Shaping a minibinder against a TolB N-terminal domain-containing protein

The target is a TolB N-terminal domain-containing protein from a Calditrichota bacterium, and the sequence here may be just one domain of it. Its binding site combines a helical surface with neighbouring beta strands and loops.

Target sequence: MVKPRMRSIAFSVVILAVPLRAQTNVAVIPLDAKGVSEIEASVLTERLALELFRTGRFTVLERGKMEDILTEQDFQLTGCVSEECLVEVGRLLGVEQMMAGSVSRIGNTYSVILRLISAESGAIV

Starting binder, 66 residues: MIKFDKEEMERRFRRALEELKRRFGDRGRLRMRPDEYELTLTLPVEEPNREYLKFMARLLIKIIVS

Every structure and outcome here is computed, and none has been confirmed by experiment.

At the start, the binder's second strand pairs with the target strand running from Tyr110 to Leu116, while its second helix lies against the target helix bearing Arg47 and Leu48. Each design makes two substitutions in the current lead, initially the starting binder, and is compared with it.

Do Glu36Val and Leu41Thr sacrifice predicted binding strength? Prediction: yes, a great deal, so the starting binder stays. Both sit in the pairing strand. Glu36 only grazes target Arg115, whereas Val36 packs against target Ile113. The strand slides by two residues, and the backbone at position 41 bonds to target Tyr110 instead of Val112. Trading leucine for a smaller, polar threonine may cost hydrophobic packing, though the two substitutions cannot be separated.

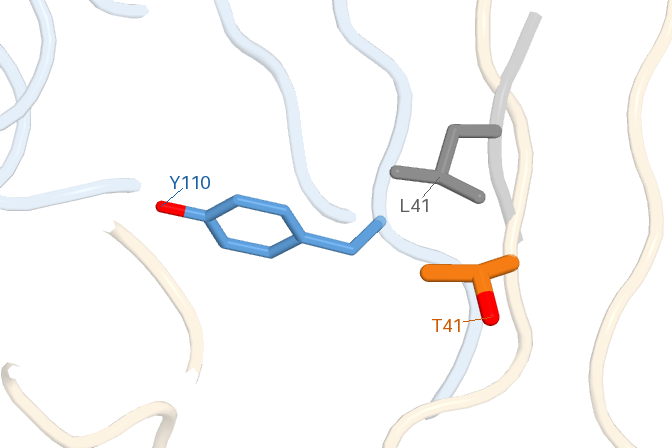
Leu41Thr near target Tyr110, with the old binder laid onto the new pose; in close-ups the old side chain is gray, the new one orange and target residues blue. Here and below, any dashes link polar atoms that lie close in one sampled model; the description keeps to bonds found in a majority of the models.

What is your verdict on Glu36Ser with Glu38Phe: a help, a hindrance, or neither? Prediction: a hindrance, and both are dropped. Neither new strand residue keeps a steady hold on the target, whereas Glu38 rests on target Ile113 and Arg115. The backbone bond from binder Tyr37 to target Leu116 also disappears. Removing two acids beside an arginine may loosen this end of the strand.

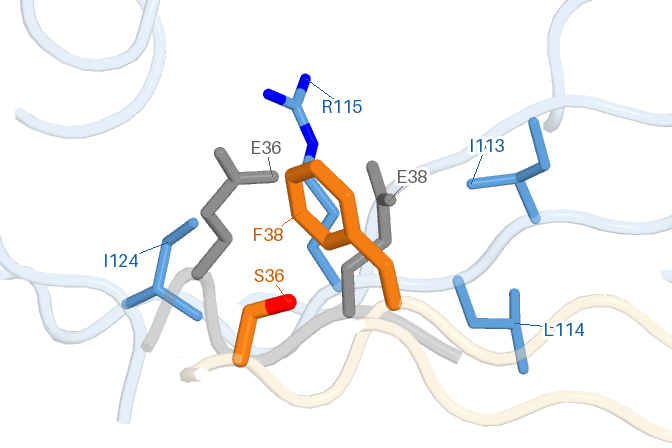
Glu38Phe and Glu36Ser beside target Ile113, Leu114, Arg115 and Ile124.

Does the Thr42Met, Leu60Trp variant outperform the current lead? Prediction: no, it underperforms badly. In the strand, Met42 keeps threonine's contact with target Thr109 and adds Ser111. In the second helix, Trp60 keeps leucine's contact with target Leu114 and adds Met99. Extra contacts need not mean a better fit: the bulky ring may crowd the interface, or the strand may miss its threonine.

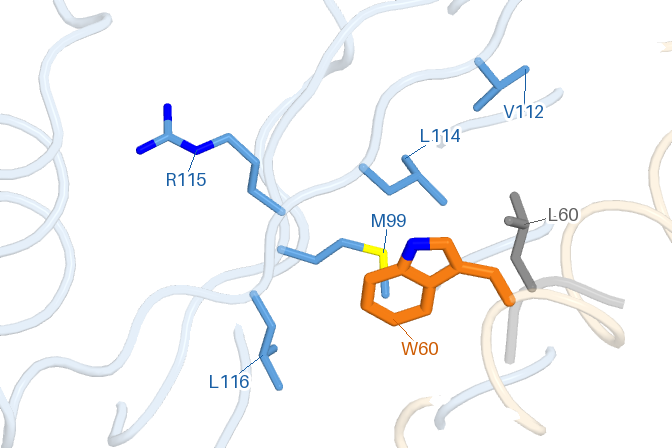
Leu60Trp among target Met99, Val112, Leu114, Arg115 and Leu116.

Is the variant with Arg50Tyr and Ile64Val better, worse, or the same? Prediction: about the same, so the lead is unchanged. Both lie in the second helix. Arg50 puts a positive charge near target Arg47, while Tyr50 hydrogen-bonds to that arginine and packs against target Val43. Val64 retains target Leu116 and adds Met99. These changes look favorable, and the contacts do not explain why no gain follows.

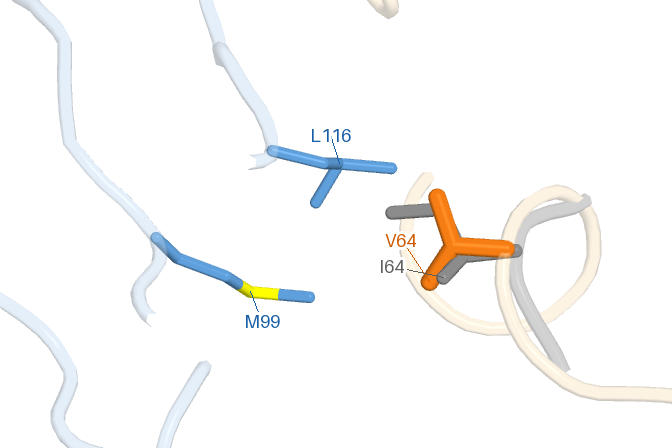
Ile64Val next to target Met99 and Leu116.

Do Tyr37Asp and Glu38Gln give up any predicted strength? Prediction: no, it is roughly preserved, though neither is adopted. Asp37 loses the ring's packing on target Ile124 but keeps the backbone bond to Leu116. Gln38 lies against target Ile113 and Arg115 just as glutamate does. This suggests that neither the ring at 37 nor the charge at 38 is essential.

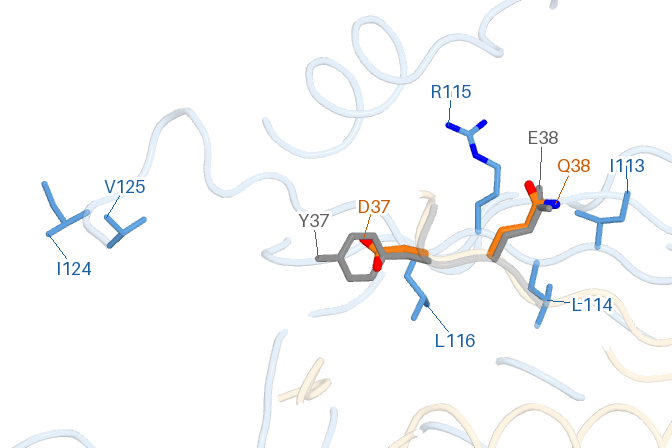
Tyr37Asp and Glu38Gln along target Ile113 to Leu116, with Ile124 and Val125.

How would you judge Leu43Ala with Val65Tyr: help, hindrance, or neither? Prediction: a hindrance. In the loop after the strand, Ala43 preserves the backbone bond to target Tyr110. Near the binder's tail, Val65 touches target Thr55, Arg57 and Phe58, but Tyr65 keeps only Phe58. A compact side chain may nestle here better than a ring, although the shortening at 43 could contribute.

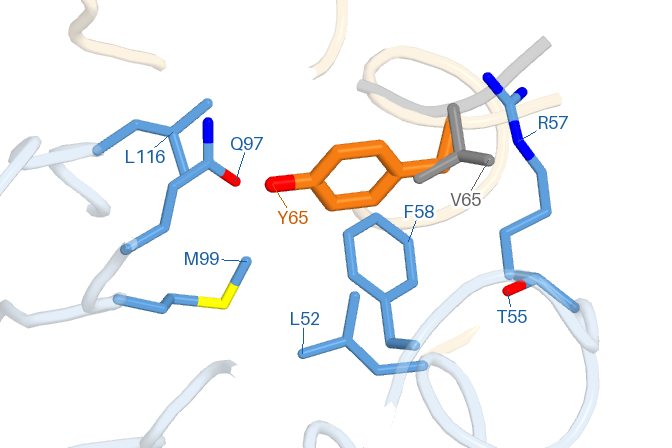
Val65Tyr near target Leu52, Thr55, Arg57 and Phe58.

Can Leu60Val with Ile64Trp outperform the current lead? Prediction: no, it falls far behind. Val60 still meets target Leu114, while Trp64 exchanges target Leu116 for Met99, Leu114 and Arg115. Binder residues 37 and 39 lose their backbone bonds to target Leu116 and Leu114. Moving bulk along the helix in this way plausibly pries the neighbouring strands apart.

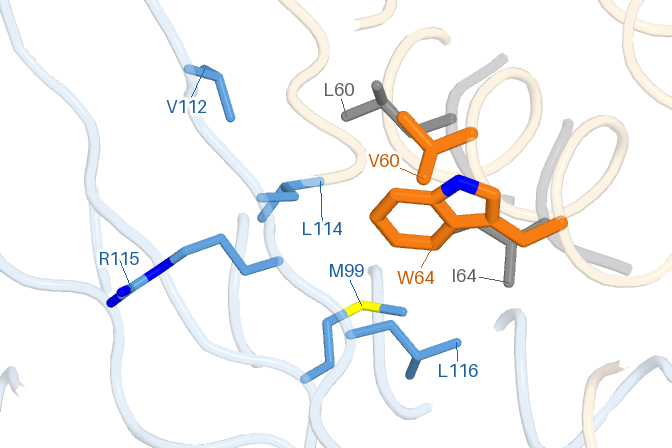
Ile64Trp and Leu60Val facing target Met99, Val112, Leu114 and Leu116.

Do Glu36Trp and Glu38Trp leave the binder better, worse, or the same? Prediction: much worse. Trp36 finds no steady partner, losing even glutamate's brush with target Arg115, and Trp38 only repeats the existing contacts with target Ile113 and Arg115. The contacts hardly explain so large a drop, but two big rings may suit this face of the strand poorly.

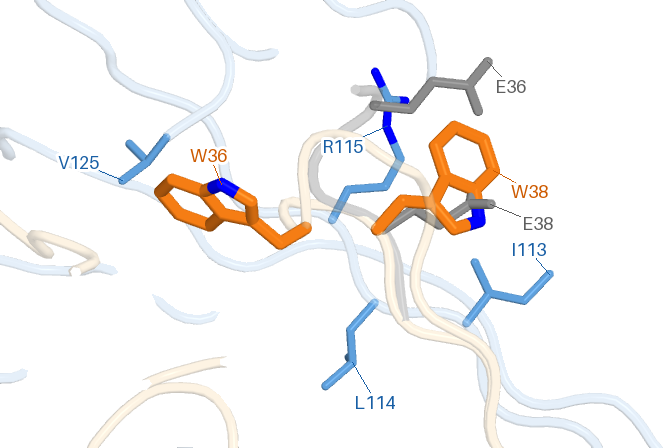
Glu38Trp and Glu36Trp near target Ile113, Leu114 and Arg115.

Is predicted binding strength sacrificed by Ile2Leu and Tyr37Val? Prediction: no, it improves, and this design becomes the current lead. In the opening loop, Ile2 contacts target Phe58 and Gln97, whereas Leu2 merely skims Ile124. The pose shifts: Val37 pairs with target Leu114 instead of Leu116, binder Leu39 pairs with target Val112, and binder Glu36 settles on target Ile113 and Arg115.

Valine favors strands and may suit this alignment, but neither substitution is tested alone. The same slide accompanies Glu36Val and Leu41Thr, so sliding by itself does not guarantee a gain.

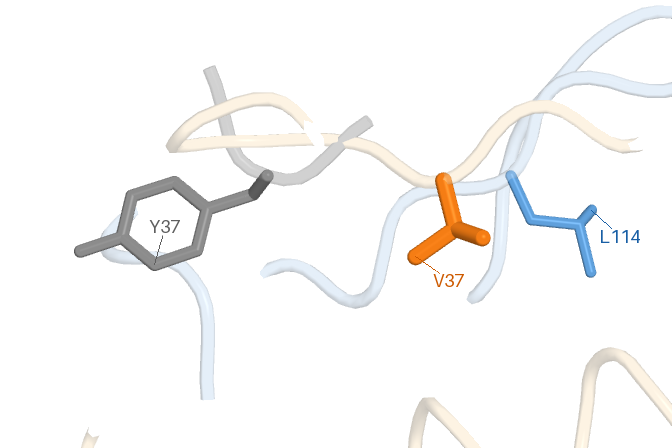
Tyr37Val beside target Leu114, with the old binder laid onto the new pose.

Would you call Glu36Gly with Lys54Glu a help, a hindrance, or neither? Prediction: a help, and both are carried forward in a new lead. Gly36 gives up glutamate's packing on target Ile113 and Arg115, and binder Arg33 now reaches Ile113. In the second helix, Lys54 hardly meets the target, while Glu54 packs against target Arg47 and forms a salt bridge with it. Placing an acid opposite this arginine is an appealing explanation, though glycine may share the credit.

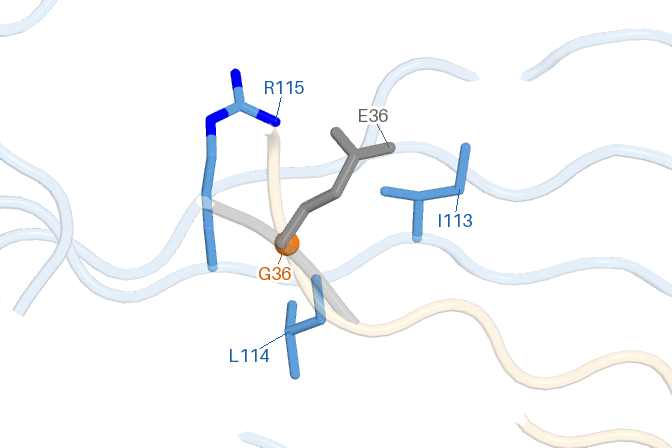
Glu36Gly beside target Ile113, Leu114 and Arg115.

Does the Phe13Val, Asp35Arg variant outdo the current lead? Prediction: no, it does far worse. Position 13, in the first helix, has no steady target contact either way. In the loop before the pairing strand, Asp35 touches the target only lightly. Arg35 packs on target Ile124 and forms a salt bridge with Glu83, but brings its positive charge close to target Arg115. That repulsion could be costly, as could the loss of phenylalanine's bulk within the binder.

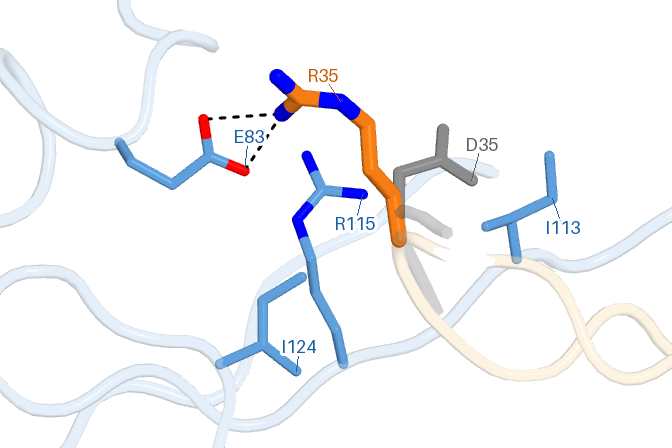
Asp35Arg among target Glu83, Ile113, Arg115 and Ile124.

Better, worse, or the same: where do Met56Ile and Ala57Asn land? Prediction: worse, by a wide margin. Both are in the second helix. Met56 spans target Tyr110 and Val112, but Ile56 reaches only Val112. Ala57 fits against target Arg47 and Leu48, while Asn57 trades that packing for a hydrogen bond to the backbone of target Leu44. A larger, polar group probably suits this close helix contact poorly, and isoleucine's shorter reach may add to the loss.

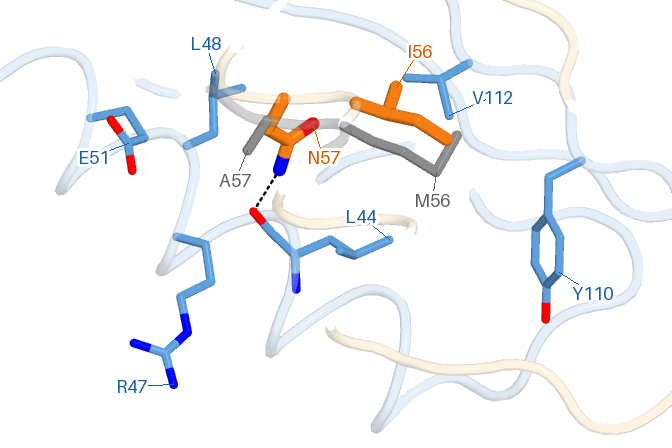
Ala57Asn and Met56Ile facing target Leu44, Arg47, Leu48, Tyr110 and Val112.

Do Ile64Val and Val65Tyr cost predicted strength? Prediction: yes, they do. Ile64 now touches target Leu114 and Leu116, and Val64 keeps only Leu116. Tyr65 holds target Phe58 but loses Thr55. Tyrosine at 65 again accompanies a decline, whereas valine at 64 appears in an earlier neutral design. That casts more suspicion on the tyrosine, although the lead has changed in between.

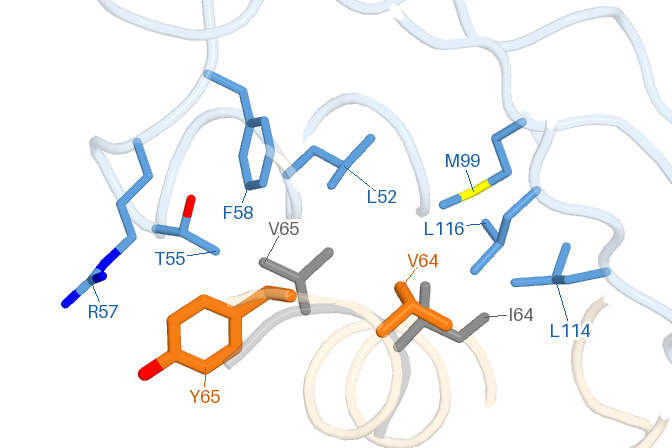
Val65Tyr and Ile64Val near target Thr55, Phe58, Leu114 and Leu116.

What do you make of Arg33Leu with Glu47Asn: help, hindrance, or neither? Prediction: neither, really, and the lead stays. In the first strand, Leu33 only brushes target Ile113, on which Arg33 packs. In the loop before the second helix, binder Glu47 has no steady partner, and Asn47 just skirts target Glu40, Arg105 and Tyr110. Binder Asp35 gains a salt bridge to target Arg115, which may offset the lost packing.

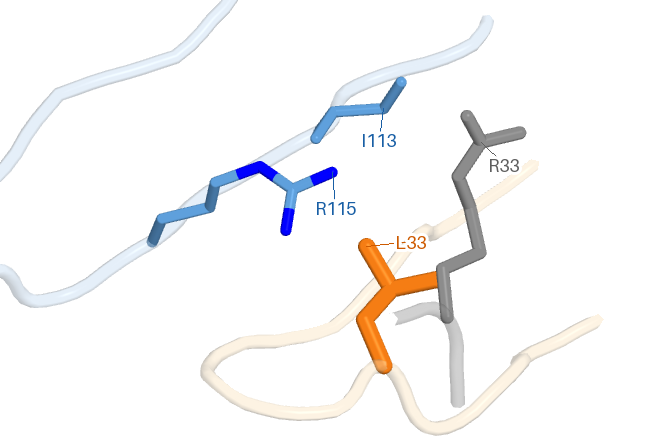
Arg33Leu near target Ile113 and Arg115.

Does pairing Glu47Asn with Leu60Met outperform the current lead? Prediction: no, they perform alike. Binder Asn47 again makes only glancing contact. Met60 covers target Val112 and Leu114 just as leucine does, so a flexible hydrophobic chain of similar size seems an acceptable replacement.

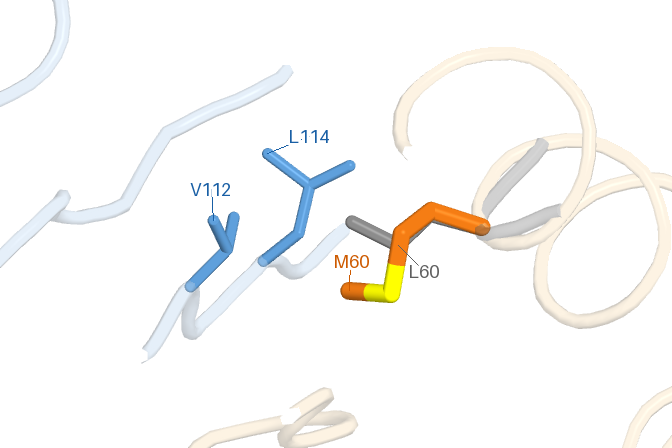
Leu60Met against target Val112 and Leu114.

Is the Lys3Gly, Glu18Arg variant better, worse, or the same? Prediction: much the same. Position 3 lies in the opening loop and position 18 in the first helix. Neither has a steady target contact before or after, which probably explains why even a charge reversal matters little.

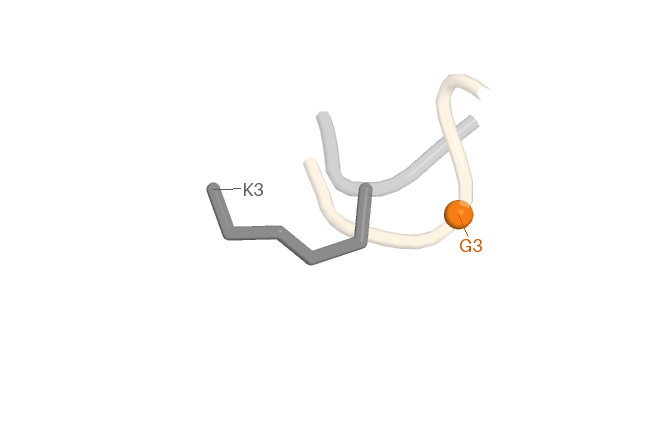
Lys3Gly, with no target residue close enough to be drawn.

Do Leu41Val and Thr42Leu sacrifice predicted strength? Prediction: yes, heavily. Val41 maintains the backbone bond to target Tyr110. Leu42 still packs on target Asn108 but lacks the hydroxyl for threonine's hydrogen bond to Thr109, and binder Glu38 loses its bond to target Ser111. This polar patch may need threonine. However, both designs that shorten Leu41 also fare badly, so either position could be responsible.

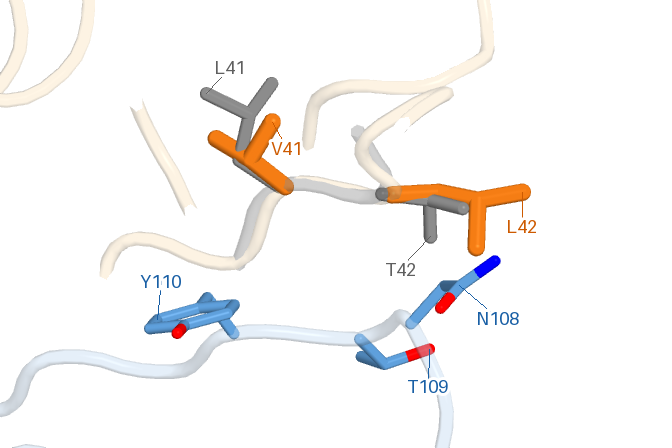
Leu41Val and Thr42Leu along target Asn108, Thr109 and Tyr110.

Your verdict on Glu38Arg with Leu43Pro: a help, a hindrance, or neither? Prediction: neither, so they are not kept. Arg38 loses glutamate's packing on target Ile113 but retains a hydrogen bond to Ser111. Pro43, like leucine, packs on target Tyr110 and bonds to Asn108 through its backbone. Long polar side chains of either charge seem acceptable at 38, and the loop appears to accommodate proline.

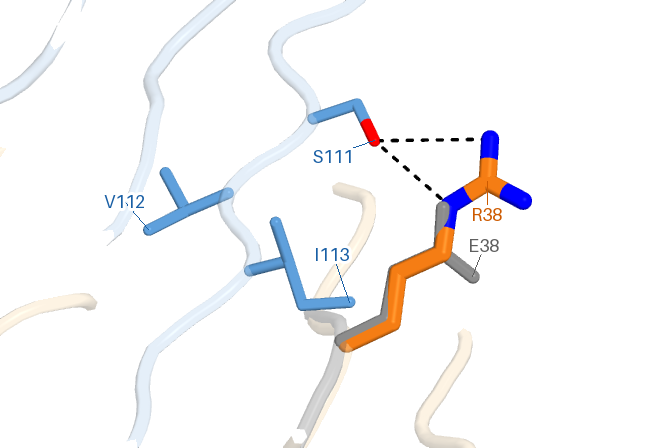
Glu38Arg beside target Ser111, Val112 and Ile113.

Does the Leu39Met, Glu46Asp variant outperform the current lead? Prediction: no, the two are about level. Met39 preserves the strand's backbone bond to target Val112, and the shorter Asp46 gives up only a faint loop contact with target Asn108. Both substitutions are conservative, which likely explains the small effect.

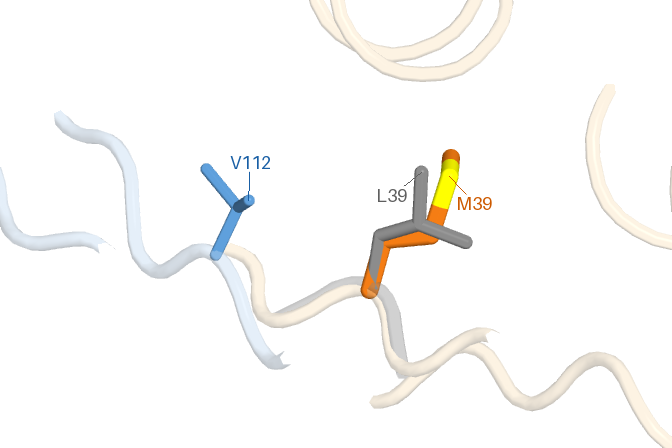
Leu39Met next to target Val112.

The best design overall carries Ile2Leu, Glu36Gly, Tyr37Val and Lys54Glu. It is predicted to bind better than the starting binder, and its interface is modelled with confidence.

Final sequence: MLKFDKEEMERRFRRALEELKRRFGDRGRLRMRPDGVELTLTLPVEEPNREYLEFMARLLIKIIVS

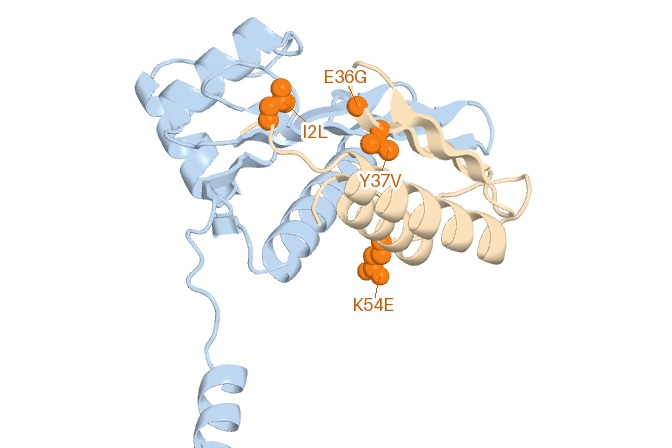
The final complex, with the target pale blue, the binder pale orange and side chains that differ from the start as orange spheres.

So what does this target want? The predictions favor a strand in which binder Val37, Leu39, Leu41 and Leu43 pair through their backbones with target Leu114, Val112, Tyr110 and Asn108. Between them, they favor polar side chains, with Glu38 and Thr40 bonding to target Ser111, and Thr42 to Thr109. Positions 38, 39 and 43 allow some variety, while every design altering Leu41 or Thr42 is predicted to be far worse.

Along the second helix, the predictions favor an acid at 54 opposite target Arg47, a small alanine at 57, and medium-sized hydrophobic residues at 53, 56, 60, 61, 64 and 65. These cover the target's helix and strands, with binder Ile61 reaching target Leu48, Glu51, Leu52 and Met99. The predictions argue against aromatic rings at 36, 38, 60, 64 and 65, asparagine at 57, and arginine at 35 beside target Arg115. Since substitutions always come in pairs, each preference remains an inference.